Student: The target is the ATP-grasp domain-containing protein from Enterobacterales, possibly just one domain of it: RSIKGREIECAVLGNDNPQASTCGEIVLNSEFYAYDTKYIDDNGAQVVVPAQIPSGVNDKIRAIAIQAYQTLGCAGMARVDVFLTADNEVVINEINTLPGFTNISMYPKLWQASGLGYTDLISRLIELALERHTANNALKTTM
The binder is an 83-residue minibinder, and it starts as: NEYEEEVEEHRNLVIKIIRLLERFLKRMKKSGDSKEDIEAIEEMIKKQKELLEMIDSEPATAEGIEKIMERLDELVHMLMNFR

Here is the predicted structure of the unmutated complex.
């Protein structure tokens, strides 16, 4: 029987050598609410980190997230959102290059579950942004 | 009281951010970076110093931590738009 995919999210961090977090999942409170976004709010959906998926599927999604990140020329950070079908097929839904960083946001939760705490994550993002700026300025001056 | 250690951790992060941005700003001025880029970093430093002042003037509460994280969210998004 065909069903909509599970909503899986994976954080990616880096410029030239990006790394992917463990995956997380958005679980809706009921199947009915999956069709009506008016009922989905911070209290209406559960964030499950790490996602309850086989480790091989987790690794597959992480690899796909890095590949998409690199193919699109992303830098610094992005959150890659996918649908995971009942047959474990991975379909990219969205790439969000400006994910939120509040206490309820998925991106920092994904990194914390991967062993990178909030303060180290923020420090790394700042370093990546400044490194990117320096590299961009070097390109401007090599004409 | 139970929030004091977490606030202190965030406070130390904000101090580290200010030092890092100030060091980068000095390098930008020596290298002749554009006025727009310099002003963007100056604005980030200003906002972080205002955040540090807020942290030092307010009691450690869950709401306080939430406000700190919202301000750091703003910084991250400013940095993502900084080229």
């Amino acid at each position: 029987r065909s069903i909509k995919g599970r909503e899986i999210e994976c954080a990616v961090l880096g410029n030239d050598n990006p790394q992917a977090s463990t995956c997380g999942e958005i679980v809706l409170n009921s199947e009915f609410y999956a069709y009506d976004t008016k009922y989905i709010d911070d209290n209406g959906a559960q964030v499950v980190v790490p996602a309850q998926i086989p480790s091989g599927v987790n690794d597959k999604i992480r690899a796909i997230a890095i590949q998409a990140y690199q193919t699109l020329g992303c830098a610094g950070m992005a959150r890659v959102d996918v649908f995971l079908t009942a047959d474990n097929e991975v379909v990219i839904n969205e790439i969000n290059t400006l994910p939120g960083f509040t206490n309820i946001s998925m991106y920092p939760k994904l990194w914390q579950a991967s062993g990178l705490g909030y303060t180290d994550l923020i420090s790394r993002l700042i370093e990546l942004a400044l490194e990117r700026h320096t590299a961009n300025n070097a390109l401007k001056t090599t004409m | 009281n139970e929030y004091e250690e977490e606030v202190e951790e965030h406070r130390n992060l904000v101090i580290k951010i200010i030092r890092l941005l100030e060091r980068f700003l000095k390098r930008m001025k020596k290298s002749g970076d554009s006025k727009e880029d310099i002003e963007a970093i100056e604005e980030m430093i200003k906002k972080q110093k205002e955040l540090l002042e807020m942290i030092d003037s307010e009691p450690a509460t869950a709401e306080g931590i939430e406000k700190i994280m919202e301000r750091l969210d703003e910084l991250v998004h400013m940095l993502m738009n900084f080229r």
Structures and outcomes alike are computed, not measured: each change in binding reflects how a structure prediction model rates that variant's interface.
The first step is L20R, in the binder's helix 1. Is the L20R variant a poorer predicted binder of the target than the baseline?

Tutor: No, it is predicted to be a better binder, so R20 joins the baseline. L20 only grazes the target's E127 and L130. R20 packs against both and forms a salt bridge with E127. The likely reason is charge: a positive side chain suits a spot beside a glutamate. K16 loses its hydrogen bond to the target's S123 along the way.

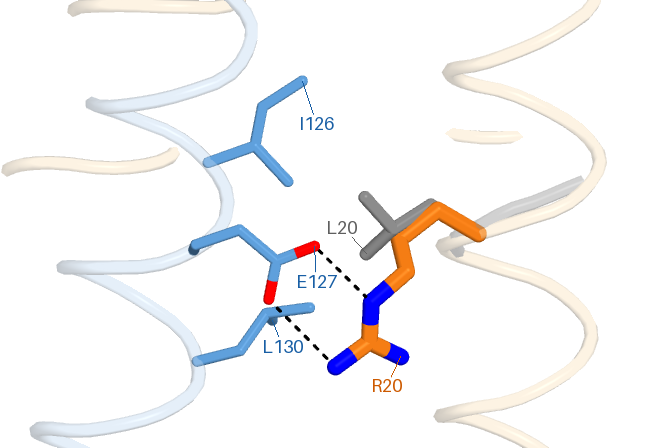
Close-up of L20R, with the old side chain gray, the new one orange, and the target's I126, E127 and L130 blue. Dashes in these pictures mark polar contacts in a single prediction; some don't hold up in repeat predictions, and the text doesn't count them.

Student: Next is F24Y, one turn further along helix 1. After this replacement, does the predicted binding go down?

Tutor: No, it is predicted to stay level, and the baseline keeps F24. Both side chains pack on the target's L130 and H133. Y24 adds hydrogen bonds to H133 and T134, but the binder's D33 and R83 lose theirs to H133. Perhaps the gains and losses offset each other, with the aromatic ring kept throughout.

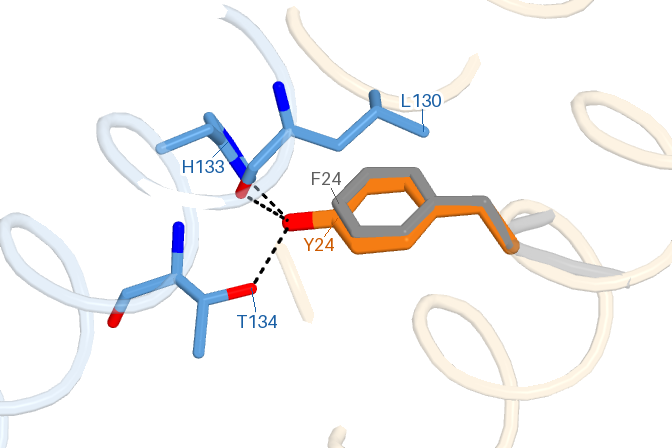
Close-up of F24Y beside the target's L130, H133 and T134.

Student: H10I is near the start of helix 1. Does H10I weaken the predicted binding?

Tutor: No, binding looks unaffected in the prediction, and H10 stays in the baseline. H10 packs on the target's Y118, while I10 has no lasting contact with the target. That suggests the contact with Y118 from this position contributes little.

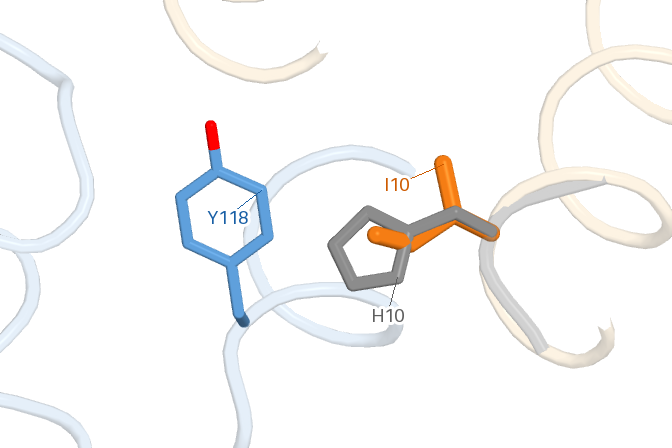
Close-up of H10I near the target's Y118.

Student: Now two replacements together, D73Y/F82Y: one in helix 3, the other in the loop at the binder's C-terminal end. Is this variant a poorer predicted binder than the baseline?

Tutor: Yes, a poorer binder by prediction, so neither is kept. D73 hydrogen-bonds to the backbone of the target's F101. Y73 still packs on F101 but bonds to the backbone of P99 instead, and the binder's H77 loses its own bond there. V76 also loses its contacts with M77 and F101. The bulk of Y73 may crowd its neighbors. Y82 still packs on H133, as F82 does, but the pair was tried together, so the drop can't be assigned to either one.

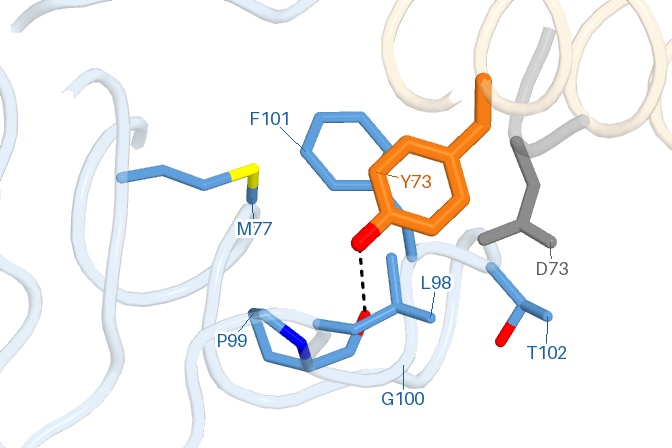
Close-up of D73Y with the target's M77, L98, P99, G100, F101 and T102.

Student: L21H is back in helix 1, right after R20. After this replacement, does the predicted binding go down?

Tutor: Yes, it is predicted to go down, and L21 stays. L21 only brushes the target's L130, whereas H21 packs on I126. Elsewhere, H10 lets go of Y118 and V76 of L125. So the contacts at the site itself don't explain the drop. A polar ring may simply suit this place less well than a greasy side chain.

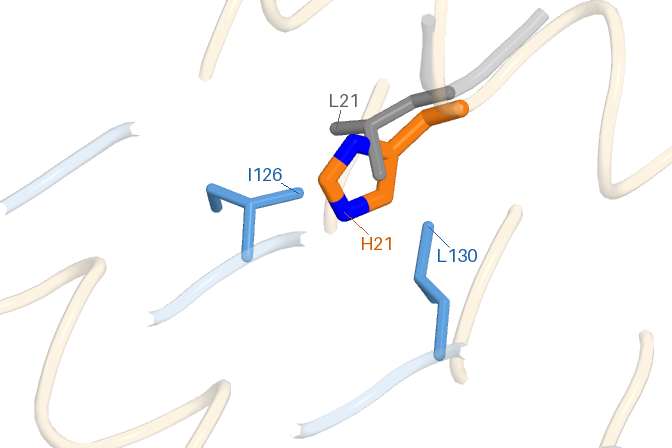
Close-up of L21H beside the target's I126 and L130.

Student: F24L returns to the position where tyrosine was tried. Does F24L weaken the predicted binding?

Tutor: Yes, and by a large margin in the prediction, so F24 remains in the baseline. L24 still packs on the target's L130 but loses H133. E9, H10 and R20 each lose a contact too, while L13, I17 and M69 pick up new ones. Since tyrosine holds binding level here and leucine doesn't, the aromatic ring is probably what matters.

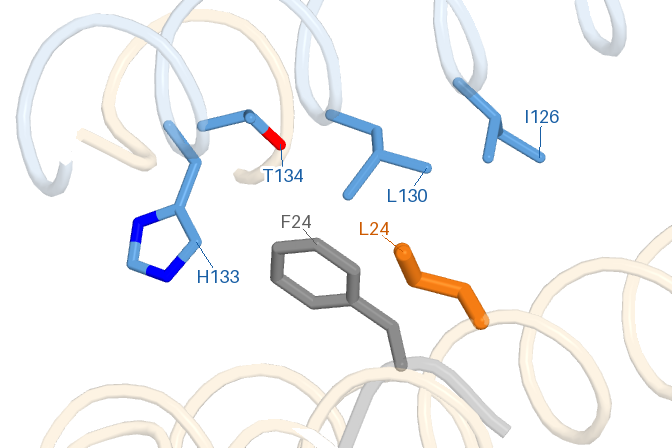
Close-up of F24L with the target's I126, L130, H133 and T134.

Student: L21I puts another greasy side chain where histidine was tried. Is the L21I variant a poorer predicted binder than the baseline?

Tutor: No, an equivalent binder by prediction, and L21 is kept. The slight touch on the target's L130 becomes a slight touch on I126. Leucine and isoleucine are alike in size and greasiness, which probably explains the level result.

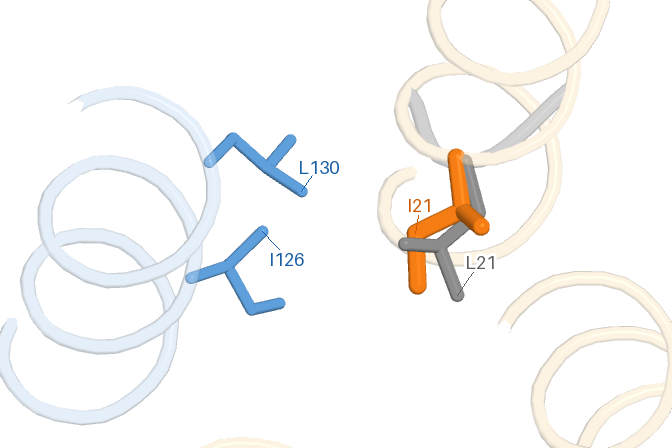
Close-up of L21I near the target's I126 and L130.

Student: K16R swaps one positive side chain for another in helix 1. After this replacement, does the predicted binding go down?

Tutor: No, it is predicted to stay level, and K16 stays. In the current baseline K16 has no lasting contact with the target, and R16 makes only faint ones with T119 and S123. With the charge unchanged and so little contact either way, a flat result is unsurprising.

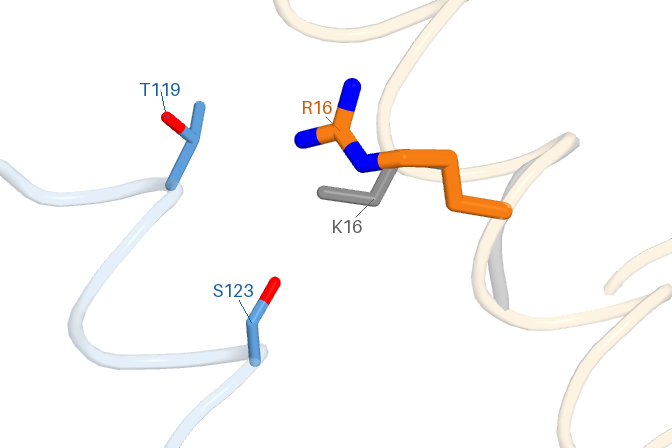
Close-up of K16R near the target's T119 and S123.

Student: N81L is near the end of helix 3. Does N81L weaken the predicted binding?

Tutor: No, the prediction shows binding unaffected, and N81 is retained. Neither N81 nor L81 has a lasting contact with the target, so this position probably lies outside the working interface.

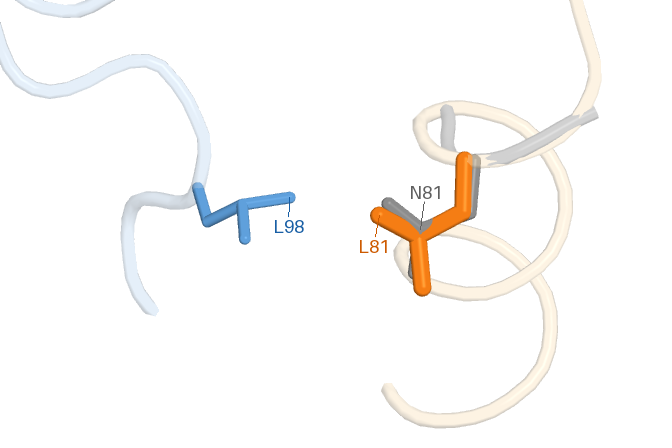
Close-up of N81L, with the target's L98 shown.

Student: Another pair, F24L/D73Q, joins a helix 1 replacement already seen alone to a new one in helix 3. Is this variant a poorer predicted binder than the baseline?

Tutor: Yes, a poorer binder by prediction, and the baseline is unchanged. Q73 keeps what D73 has: the hydrogen bond to the backbone of the target's F101 and packing on F101 and T102. L24 again loses H133, and R20 loses both E127 and L130. F24L lowers predicted binding on its own, so it may well account for the drop, but D73Q has not been tested alone.

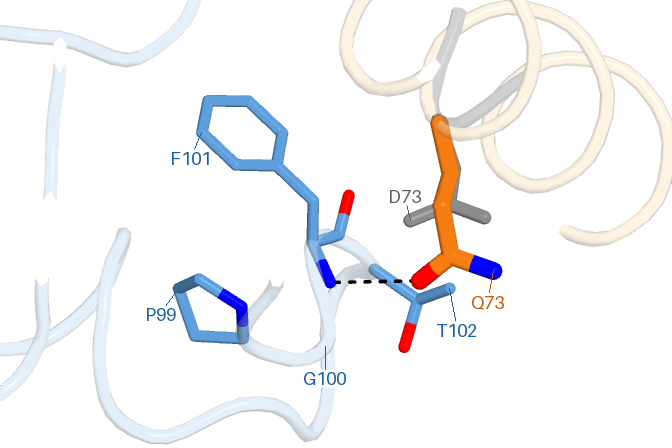
Close-up of D73Q with the target's P99, G100, F101 and T102.

Student: D73E/M80Q changes two positions in helix 3. After these replacements, does the predicted binding go down?

Tutor: No, it goes up instead in the prediction, and both E73 and Q80 enter the baseline. E73 keeps D73's contacts with F101 and T102, including the bond to F101's backbone. M80 packs on the target's G76, M77 and L98; Q80 keeps only L98 but hydrogen-bonds to the backbone of M77 and T97. The polar side chain may suit these exposed backbone groups, though the pair doesn't show which replacement helps.

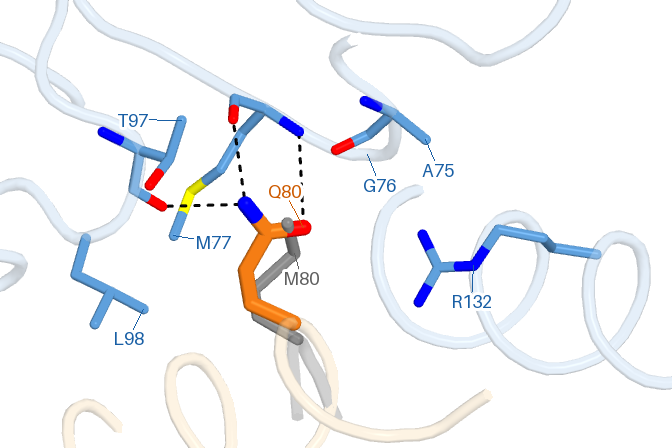
Close-up of M80Q with the target's A75, G76, M77, T97, L98 and R132.

Student: R83K changes the binder's last residue. Does R83K weaken the predicted binding?

Tutor: No, binding is predicted to hold steady, and R83 stays. Here the binder's own backbone makes the hydrogen bonds, to the target's H133 and N136, and K83 keeps both. The positive charge is kept too, so little of substance changes.

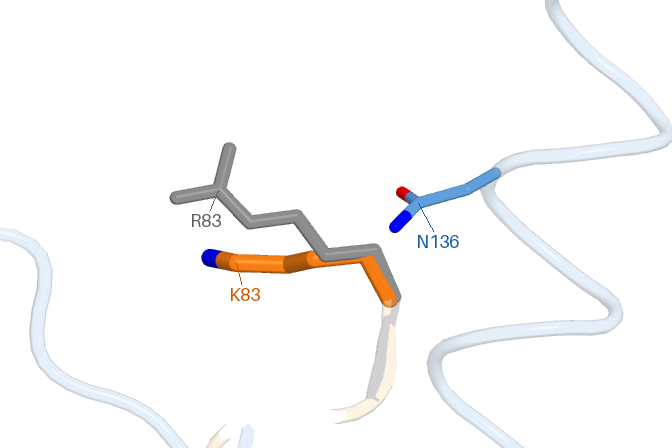
Close-up of R83K near the target's N136.

Student: L21P/F82V pairs a helix 1 position with one in the C-terminal loop. Is this variant a poorer predicted binder than the baseline?

Tutor: Yes, a much poorer binder by prediction, and both are dropped. V82 loses F82's packing on the target's H133 and its backbone hydrogen bond to R132, touching A129 instead. P21 packs on I126, but proline tends to disrupt helices, which may be costly here. The binder's D37 gains a salt bridge with the target's K140, which evidently doesn't compensate. How the loss divides between the two replacements is unknown.

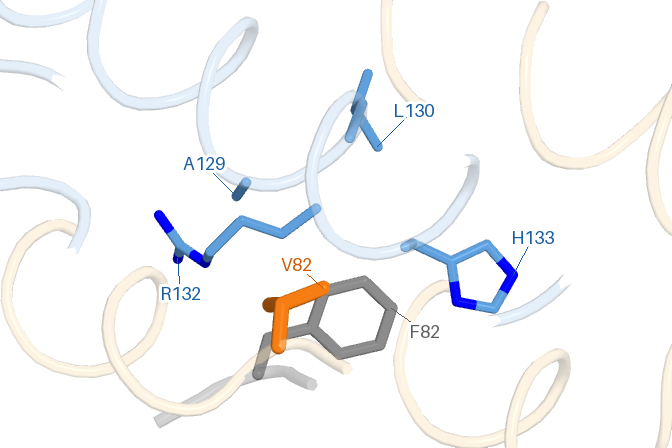
Close-up of F82V with the target's A129, L130, R132 and H133.

Student: Q80A trims the newly adopted glutamine in helix 3. After this replacement, does the predicted binding go down?

Tutor: No, it is predicted to stay level, and the baseline keeps Q80. A80 loses the hydrogen bonds to the backbone of the target's M77 and T97 and leaves only faint contacts. Those bonds therefore seem to add little, at least with E73 in place.

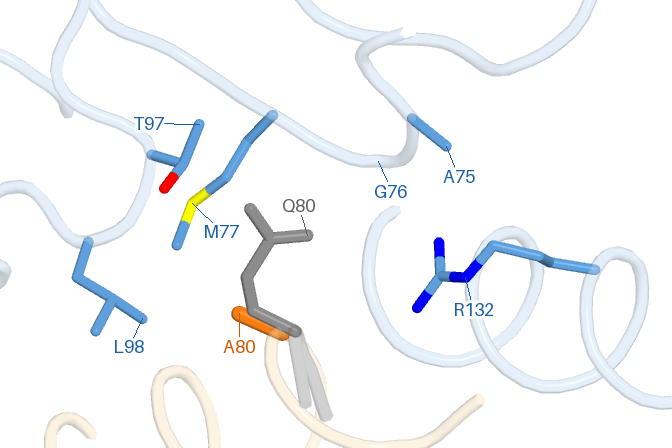
Close-up of Q80A with the target's A75, G76, M77, T97, L98 and R132.

Student: V76I makes a helix 3 side chain slightly larger. Does V76I weaken the predicted binding?

Tutor: No, the prediction has binding unchanged, and V76 stays. I76 keeps the packing on the target's M77, F101 and L125 and adds I122. Both side chains are greasy and similar in shape, so the extra contact seems to count for little.

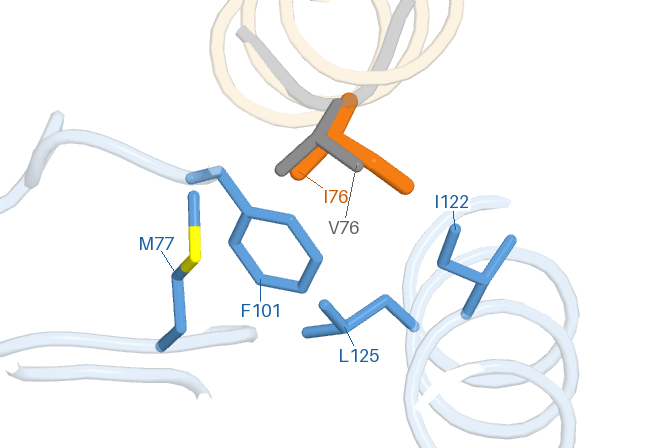
Close-up of V76I with the target's M77, F101, I122 and L125.

Student: E73Y/R83Q brings tyrosine back to position 73 and also changes the last residue. Is this variant a poorer predicted binder than the baseline?

Tutor: Yes, a poorer binder by prediction, and neither is kept. As before, Y73 gives up the hydrogen bond to the backbone of the target's F101 for one to P99, and V76 loses M77 and F101. Q83 loses the backbone hydrogen bonds to H133 and N136. Either change could plausibly hurt, and the pair can't separate them.

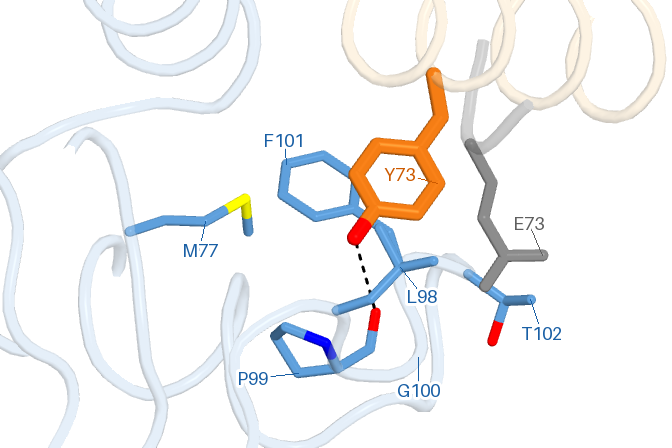
Close-up of E73Y with the target's M77, L98, P99, G100, F101 and T102.

Student: R83L puts a greasy side chain at the last position, by itself. After this replacement, does the predicted binding go down?

Tutor: Yes, it is predicted to go down, and R83 stays. L83 packs on the target's A129 and R132 but loses the backbone hydrogen bonds to H133 and N136. R20 also loses E127 and L130. Losing the positive charge and those bonds may both matter, since lysine, which keeps them, holds binding level.

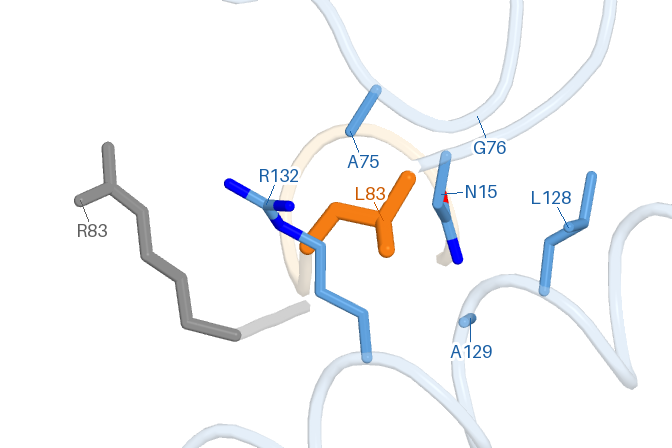
Close-up of R83L, with the target's A129 and R132 among the residues shown.

Student: Which design is the overall best, then?

Tutor: The baseline carrying L20R/D73E/M80Q, predicted to bind far better than the start: NEYEEEVEEHRNLVIKIIRRLERFLKRMKKSGDSKEDIEAIEEMIKKQKELLEMIDSEPATAEGIEKIMERLEELVHMLQNFR

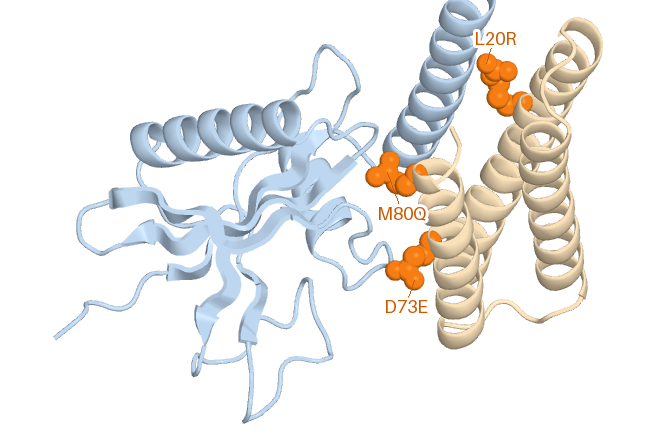
The whole final complex, with the target pale blue, the binder pale orange, and the side chains that differ from the start as orange spheres.

Student: So what does this target want from a binder?

Tutor: The predictions favor an aromatic ring at position 24, against the target's L130 and H133; phenylalanine and tyrosine serve equally, and leucine costs a lot. At position 20 they favor arginine over leucine, beside E127. Position 21 does well with leucine or isoleucine and worse with histidine; proline is suspect, though it was tried only alongside F82V.

In helix 3, an acid at position 73 reaches the backbone of F101, and glutamate belongs to the best design. Tyrosine there is best avoided, with some doubt, because it always came with a second replacement. At the last position, arginine or lysine keeps the backbone bonds to H133 and N136, and leucine does not. F82 looks worth keeping, but its replacements were never tested alone.

Positions 10, 16, 76, 80 and 81 tolerate the single replacements tried. Greasy L13, I17 and L79 line the target's helix around T119, I122, I126 and A129; they were never varied, so their importance is only presumed.